The target is a DUF86 domain-containing protein from Lentisphaerota, and the binder is a nanobody.

Target sequence: MLTDQERIDHMIEVIDHLLEITAGMTVDVYISSIEKQYAVKYALIMLGEDAASISDAVKNQFPNVPWRSIRGMRNMIAHDYIKTDDEIVFQTAVTDIAPLRERLIAVKNAI

Starting nanobody, the first parent: QVQLVESGGGLVQAGGSLRLSCAASGRDRVLYGVGWFRQAPGKEREIVGAIEYVAREIYYADSVRGRVTISRDYAQNTVYLQMNSLKPEDTAVYYCAAVTSLQPEPPYVESVYDYWGQGTQVTVSS

The predicted pose of the binder on its target:
């Protein structure tokens, strides 16, 4: 069983890979590339798994992290794949992930 | 920019039902959720309910719980508020509002909503 610290470290690592994968990517490239879609979706699933497993103590201490939405993204992709909104997936990857990284660094430093 | 247009308001007798629609159109922005708010004359605007697309949760205010249902139509980019068992206290202007990024705040926090419709009047007669 991973600790909160190990989960946070893993989330930051996954985010760094995701930022690399999506660097300079347009929505047109994303929509036309199944390989990019799978890579981004898998990274977001891993983030959601970690977010779901973080203790309530940490989540309550850092309410500025969207823990519910990160977990919700995993559920959307993994369980309702027919209803997965690829535009939300892409926009999350290219706009929300970098700010999330900074918030998780703050979590890492405090715990 | 996102444009939101409410429709479906009107006059209804107590005990009746209405379905409000929030149609989103326009820009490149992807919606992460829609909230329904209402403002009765002389009162503060208050949350009615909200649908969060990423968290995959629906919130309802206690004052309407059990009487309203929020649903989404992906094809029409439209969110609905079905209101049943309407009471005179439900008389208000109803607004839809949209969230366009991941937000850590709960969906009843007005400041997370970036775009707002002009509102539709609902009047419930006794």
């Amino acid at each position: 069983m991973l600790t909160d610290q190990e989960r946070i470290d893993h989330m930051i690592e996954v985010i760094d890979h995701l930022l690399e994968i999506t660097a300079g990517m347009t929505v047109d490239v994303y929509i036309s590339s199944i390989e990019k879609q799978y890579a981004v979706k898998y990274a977001l699933i891993m983030l959601g798994e970690d977010a779901a497993s973080i203790s309530d103590a940490v989540k309550n201490q850092f309410p500025n992290v969207p823990w519910r939405s990160i977990r919700g993204m995993r559920n959307m992709i993994a369980h309702d794949y027919i209803k997965t909104d690829d535009e939300i997936v892409f926009q999350t990857a290219v706009t929300d992930i970098a700010p999330l990284r900074e918030r998780l660094i703050a979590v890492k430093n405090a715990i | 920019q996102v444009q939101l247009v409410e429709s479906g308001g009107g006059l209804v007798q107590a005990g009746g039902s209405l379905r409000l629609s929030c149609a989103a159109s326009g820009r490149d922005r992807v919606l992460y959720g829609v909230g329904w708010f209402r403002q009765a004359p002389g009162k503060e605007r208050e949350i009615v309910g909200a649908i969060e697309y990423v968290a995959r949760e629906i919130y309802y205010a206690d004052s309407v719980r059990g009487r309203v249902t929020i649903s989404r139509d992906y094809a029409q980019n439209t969110v609905y508020l079905q209101m049943n068992s309407l009471k005179p206290e439900d008389t208000a202007v109803y607004y839809c509002a949209a969230v366009t990024s991941l937000q850590p705040e709960p969906p009843y926090v007005e400041s997370v909503y970036d775009y707002w419709g002009q509102g539709t009047q609902v009047t419930v007669s006794s």

Everything said here about structure or binding comes from a prediction model, not from a laboratory measurement.

Suppose Y32R were present. Would this binder become a poorer binder of the target?

Result: Yes, a much poorer one, by prediction, so the parent is unchanged. Y32 sits in CDR1, where it packs on the target's I88 and Q91 and hydrogen-bonds to T92 and D96. R32 gains a salt bridge with D96 and a hydrogen bond to T95, but loses the contact with I88. Elsewhere, the binder's V54 no longer packs on S69, and T100 loses its backbone hydrogen bond to Q91. A likely reason is that the new charge pair doesn't repay the loss of an aromatic ring beside I88.

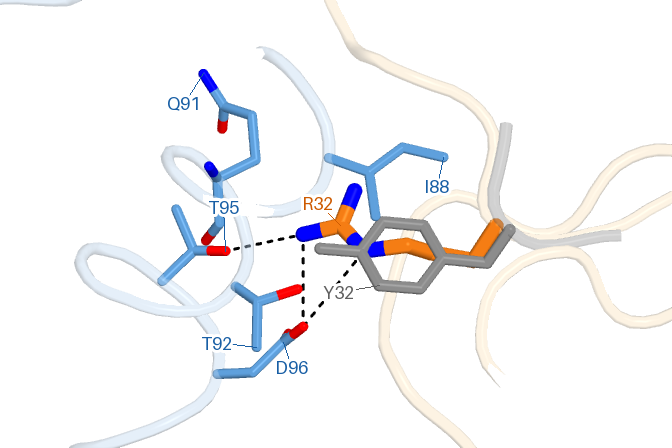
Y32R beside the target's I88, Q91, T92, T95 and D96, with the old side chain in gray, the new one in orange and the target's residues in blue. These views use one predicted model apiece and draw its polar contacts as dashes; the description keeps to bonds found in a majority of the models.

Could you please describe how the Y32H/P104V mutant fares against the target compared with the parent?

Result: It is predicted to fare far worse, and the parent stays. Y32 has the contacts just described; P104, in CDR3, packs on the target's N64, V65 and P66. For the mutant the model finds no placement it trusts, so there are no new contacts to compare. Histidine is smaller than tyrosine and may fill the spot by I88 less well, but the two mutations came together and the blame can't be divided.

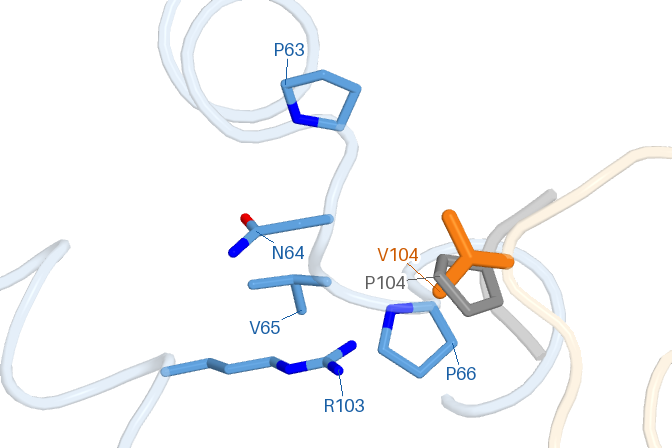
P104V near the target's P63, N64, V65, P66 and R103.

After P107Y, does the binder bind the target more or less avidly?

Result: Apparently neither; predicted binding looks unchanged, and the parent stays. P107 lies late in CDR3 and only grazes the target's R68. Y107 finds no lasting contact of its own. Around it, V54 picks up G72 while P104 lets go of V65. With so little contact at 107 before or after, a neutral outcome is unsurprising.

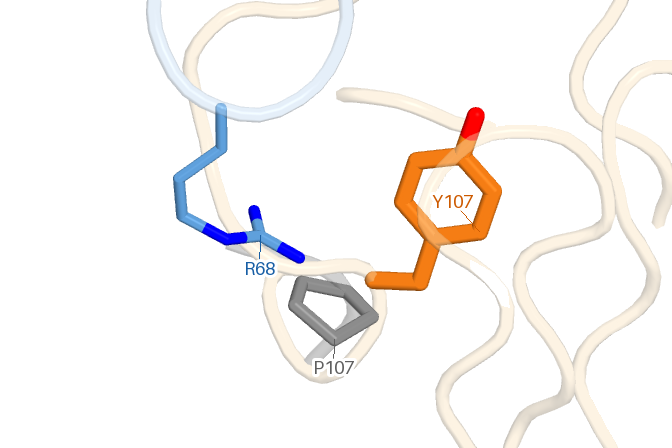
P107Y and the target's R68.

Classify the V54R mutant as affinity-enhancing, affinity-reducing, or neutral toward the target.

Result: Affinity-reducing, and strongly so, in the prediction; the mutation is dropped. V54, in CDR2, packs on the target's S69 and M73. With arginine there, the model no longer offers a dependable complex. The probable problem is a long, charged side chain where a small, nonpolar one had rested against M73.

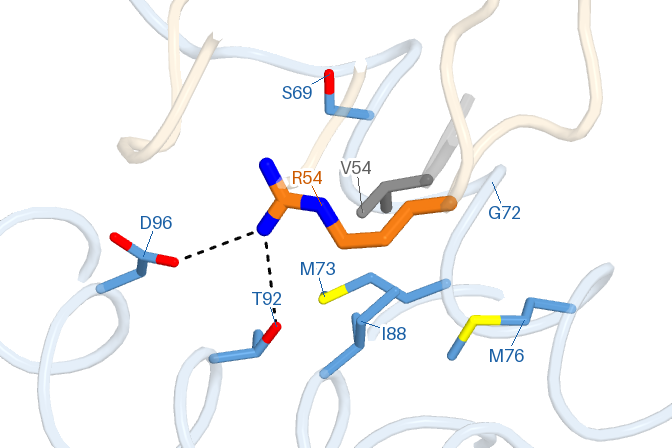
V54R with the target's S69, G72, M73, M76, I88, T92 and D96.

Would the Y32K mutant be preferred over the parent for engaging the target?

Result: No, the parent is predicted to bind far better, and it stays. K32 makes a salt bridge with the target's D96 and keeps a hydrogen bond to T92, but the packing on I88 and Q91 is gone. Y53 also leaves I88, V54 leaves S69, and the salt bridge to R68 passes from E52 to E105. As with Y32R, a positive charge reaches D96 and still seems a poor exchange for the aromatic ring.

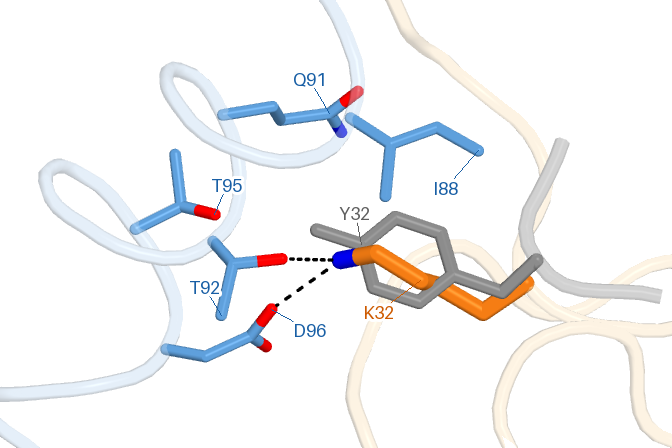
Y32K near the target's I88, Q91, T92, T95 and D96.

Suppose V30S/P104I were present. Would this binder become a poorer binder of the target?

Result: Yes, a much poorer one is expected, and the parent stays. V30, in CDR1, packs on the target's E87, I88 and Q91; S30 keeps only I88, along with the backbone hydrogen bond to Q91. I104 still packs on N64 and P66 but loses V65, and nearby L102 loses P66. Serine is smaller and more polar than valine, which may weaken the nonpolar contact, though the pair doesn't show how much each mutation costs.

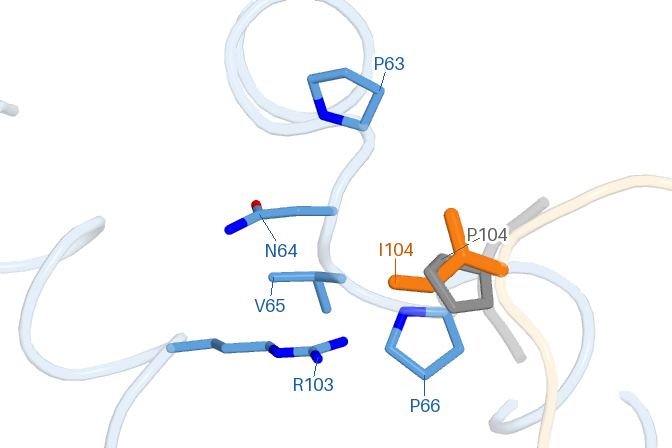
P104I against the target's P63, N64, V65, P66 and R103.

Could you please describe how the R29Y/Y32R mutant fares against the target compared with the parent?

Result: It fares far worse in the prediction, and neither mutation is kept. R29, in CDR1, has only a marginal contact with the target's Q91, whereas Y32 is well buried in contacts. No trustworthy pose emerges for the mutant. Y32R alone was already predicted to be very damaging, so it may account for much of this; what R29Y adds can't be told.

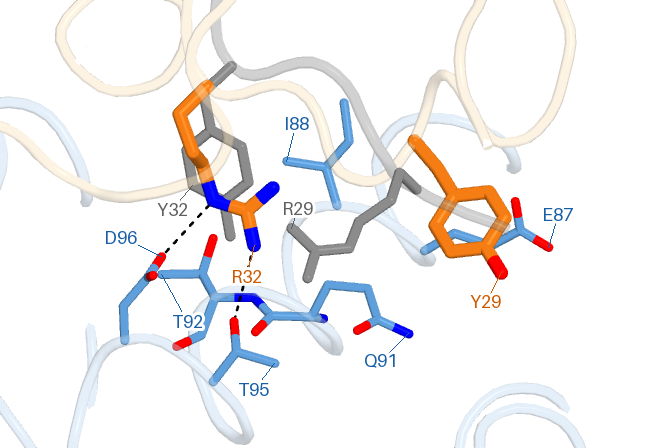
R29Y and Y32R with the target's E87, I88, Q91, T92, T95 and D96.

After P107W, does the binder bind the target more or less avidly?

Result: More avidly, it is predicted, so P107W is carried forward and this mutant becomes the parent. W107 now packs on the target's R68, which P107 only grazed. Y32 gains a hydrogen bond to the backbone of I88 but gives up D96; E52 gains one to S69; V54 trades S69 for G72; and Y53 loses I88. The large aromatic side chain offers more surface to R68, a plausible source of the gain.

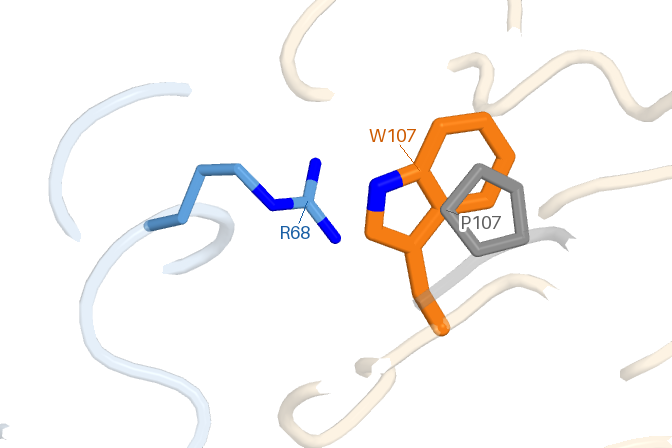
P107W and the target's R68.

Classify the A55V mutant as affinity-enhancing, affinity-reducing, or neutral toward the target.

Result: Neutral, by prediction, and the W107 parent stays. Residue 55, in CDR2, packs on the target's R68 as alanine and does so again as valine. Q103 gains a backbone hydrogen bond to S69, while E52 loses its own to S69, E105 loses a backbone pairing with P63, and W107 stops packing on R68. The modest increase in size seems to fit, and the gains and losses around it may offset each other.

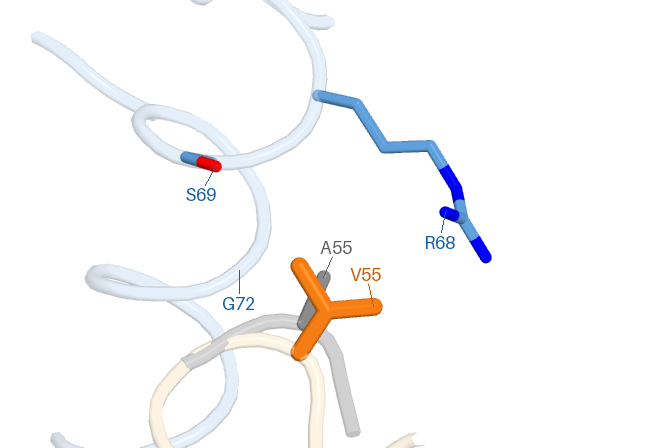
A55V beside the target's R68, S69 and G72.

Would the R29K mutant be preferred over the parent for engaging the target?

Result: No; neither is predicted to bind better, and the parent stays. K29 brushes the target's Q91 just as R29 does. The mutation keeps the positive charge at a position with little contact, which probably explains the flat result.

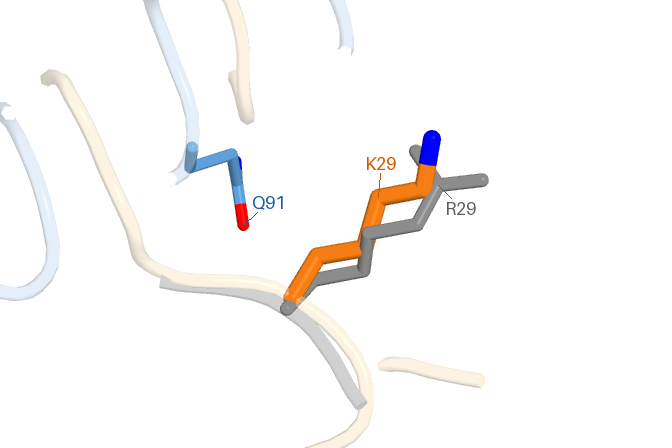
R29K and the target's Q91.

Suppose A55V/S101G were present. Would this binder become a poorer binder of the target?

Result: No, a better one, according to the prediction. Both mutations are carried forward, and the parent now has V55, G101 and W107. V55 packs on the target's R68, and G101, in CDR3, has the same faint contact with D96 that S101 had. The rearrangements seen with A55V alone recur, and R56 adds a hydrogen bond to the backbone of K83. Since A55V alone was neutral in the same parent, S101G appears to matter, at least alongside V55. Glycine's greater flexibility might help the loop settle, but the contacts don't prove it.

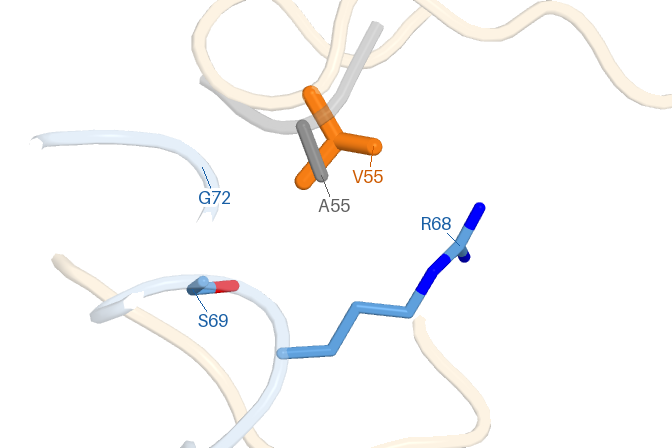
A55V, from the A55V/S101G mutant, with the target's R68, S69 and G72.

Could you please describe how the L102D mutant fares against the target compared with the parent?

Result: It is predicted to fare worse, and the parent stays. L102, in CDR3, packs on the target's P66, S69, T92 and D96, with a backbone hydrogen bond to D96. In the mutant the binder sits differently: D102 packs on P63, P66 and W67 and hydrogen-bonds to the backbone of W67 and R68. A negative charge suits neither the nonpolar contacts nor the nearby D96, which may be why the old arrangement is abandoned.

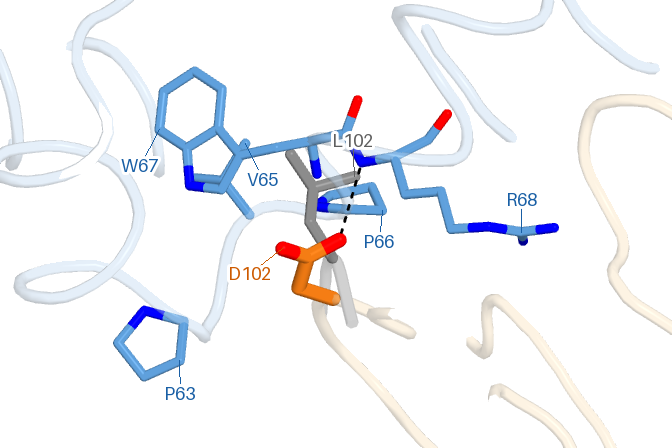
L102D near the target's P63, V65, P66, W67 and R68, with the old binder laid onto the new pose.

After R29K, now in the parent with V55, G101 and W107, does the binder bind the target more or less avidly?

Result: Apparently neither; the prediction again shows no real change, and the parent stays. K29 and R29 touch the target's Q91 equally lightly. The same swap is neutral in both backgrounds, consistent with a position where keeping the charge changes little.

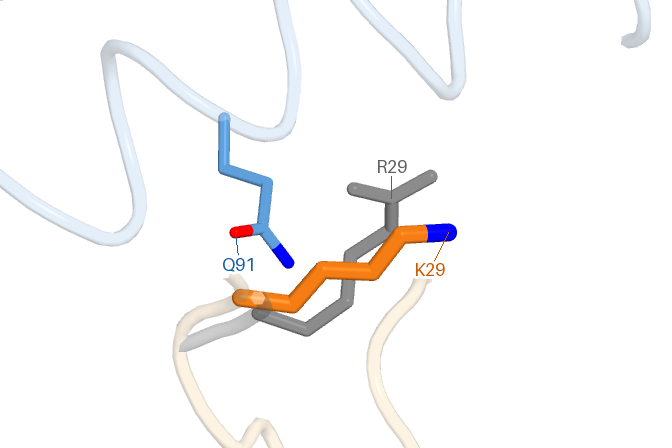
R29K in the newer parent, with the target's Q91.

Classify the V55P/P104G mutant as affinity-enhancing, affinity-reducing, or neutral toward the target.

Result: Affinity-reducing, by a wide margin in the prediction, so the parent stays. P55 still packs on the target's R68 and adds G72. P104 had packed on N64; G104 only skims P63, V65 and P66. The salt bridge to R68 moves from E105 to E52, and Y32 regains D96. Glycine has no side chain to pack with, a likely cost at 104, but V55P may contribute too.

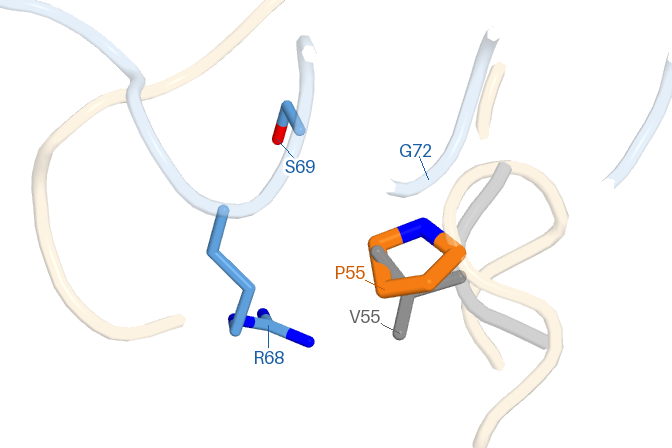
V55P beside the target's R68, S69 and G72.

Would the R29E/R56Y mutant be preferred over the parent for engaging the target?

Result: No, the parent is predicted to bind better, and it stays. R56, in CDR2, packs on and forms a salt bridge with the target's D80, and hydrogen-bonds to the backbone of K83. Y56 packs on I82 instead. E29 touches Q91 as lightly as R29 did. Uncharged tyrosine can't keep the salt bridge, a possible cost, but the reversed charge at 29 could also play a part.

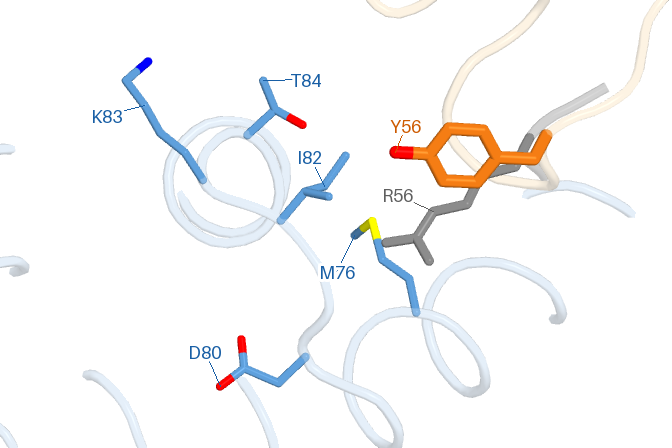
R56Y among the target's M76, D80, I82, K83 and T84.

Suppose W107P were present. Would this binder become a poorer binder of the target?

Result: No, a better one, by prediction. The mutation is carried forward, restoring the original proline while V55 and G101 remain. In this parent W107 had only skimmed the target's R68, and P107 does the same. Elsewhere, E52 takes over the salt bridge with R68 from E105, V54 reaches I88, and R56 packs on M76. Contacts at 107 itself don't explain the gain; the value of tryptophan there seems to depend on the rest of the binder.

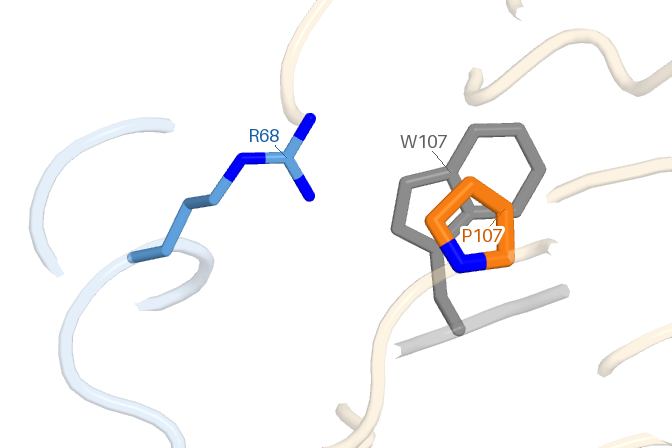
W107P and the target's R68.

Could you please describe how the R56V mutant fares against the target compared with the parent?

Result: Far worse, the model predicts, and the parent stays. R56 packs on the target's M76 here. V56 merely grazes I88 and T92, and L102 loses its backbone hydrogen bond to D96. Valine is shorter as well as uncharged, so it probably can't replace arginine's reach.

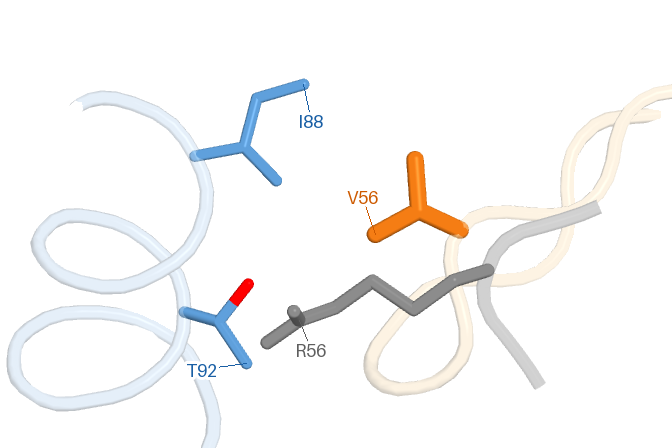
R56V near the target's I88 and T92, with the old binder laid onto the new pose.

After V54F/Q103E, does the binder bind the target more or less avidly?

Result: Much less avidly, it is predicted, and the parent stays. V54 packs on the target's G72, M73 and I88, while Q103, in CDR3, makes a backbone hydrogen bond to S69. The mutant yields no reliable pose. Phenylalanine may be too bulky for valine's place, but Q103E changes the charge at the same time, so the cause stays open.

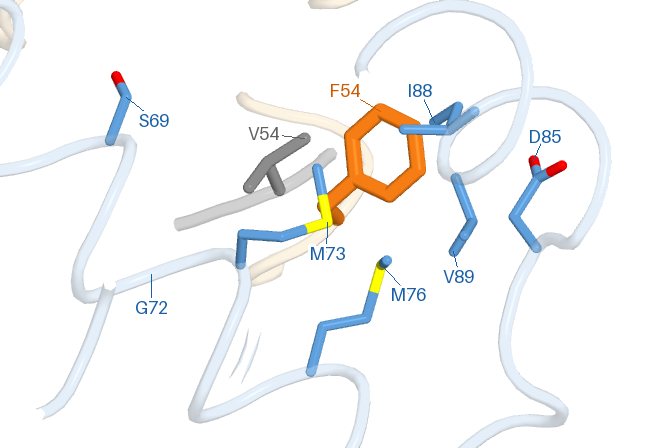
V54F, laid onto the earlier design's pose, with the target's S69, G72, M73, M76, D85, I88 and V89.

The best design overall is the W107P mutant. It differs from the starting nanobody only by A55V and S101G, and is predicted to bind far better than that start.

Final sequence: QVQLVESGGGLVQAGGSLRLSCAASGRDRVLYGVGWFRQAPGKEREIVGAIEYVVREIYYADSVRGRVTISRDYAQNTVYLQMNSLKPEDTAVYYCAAVTGLQPEPPYVESVYDYWGQGTQVTVSS

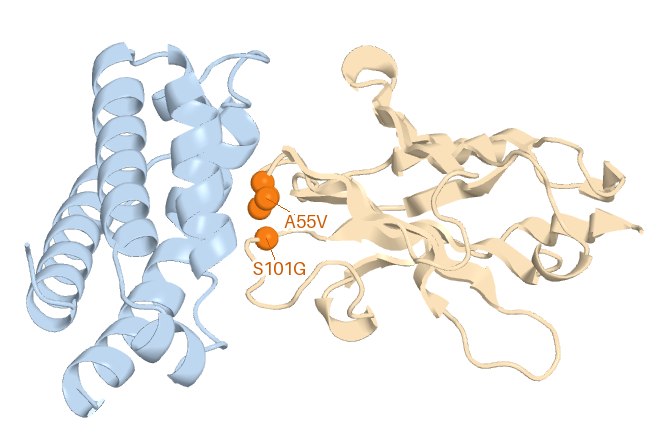
The whole final complex, with the target in pale blue, the binder in pale orange and the side chains that differ from the start, at 55 and 101, as orange spheres.

What the predictions favor for this target is a mostly nonpolar core with charges at chosen points. Position 32 wants tyrosine, which packs on the target's I88 and Q91 and bonds to T92; arginine and lysine each reach D96 and still fall far short. Position 54 wants a small, nonpolar side chain against G72, M73 and I88: arginine is strongly disfavored, and phenylalanine is suspect, though tested only with Q103E. Position 102 wants leucine rather than a negative charge near D96.

Position 56 favors arginine, with valine clearly poor and tyrosine doubtful because it came with R29E. At 104, proline looks worth keeping by N64 and P66; valine, isoleucine and glycine all accompanied large losses, but always with a second mutation. Valine at 30 also looks sensible, on similarly shared evidence. E52 and E57 supply negative charge to the target's R68, though neither was mutated.

Other positions are more forgiving. Lysine can replace arginine at 29, and valine fits at 55, where it helps only in company with glycine at 101. Position 107 depends on context: tryptophan is favored with A55 and S101, proline with V55 and G101. A mutation is therefore worth testing again once its surroundings change.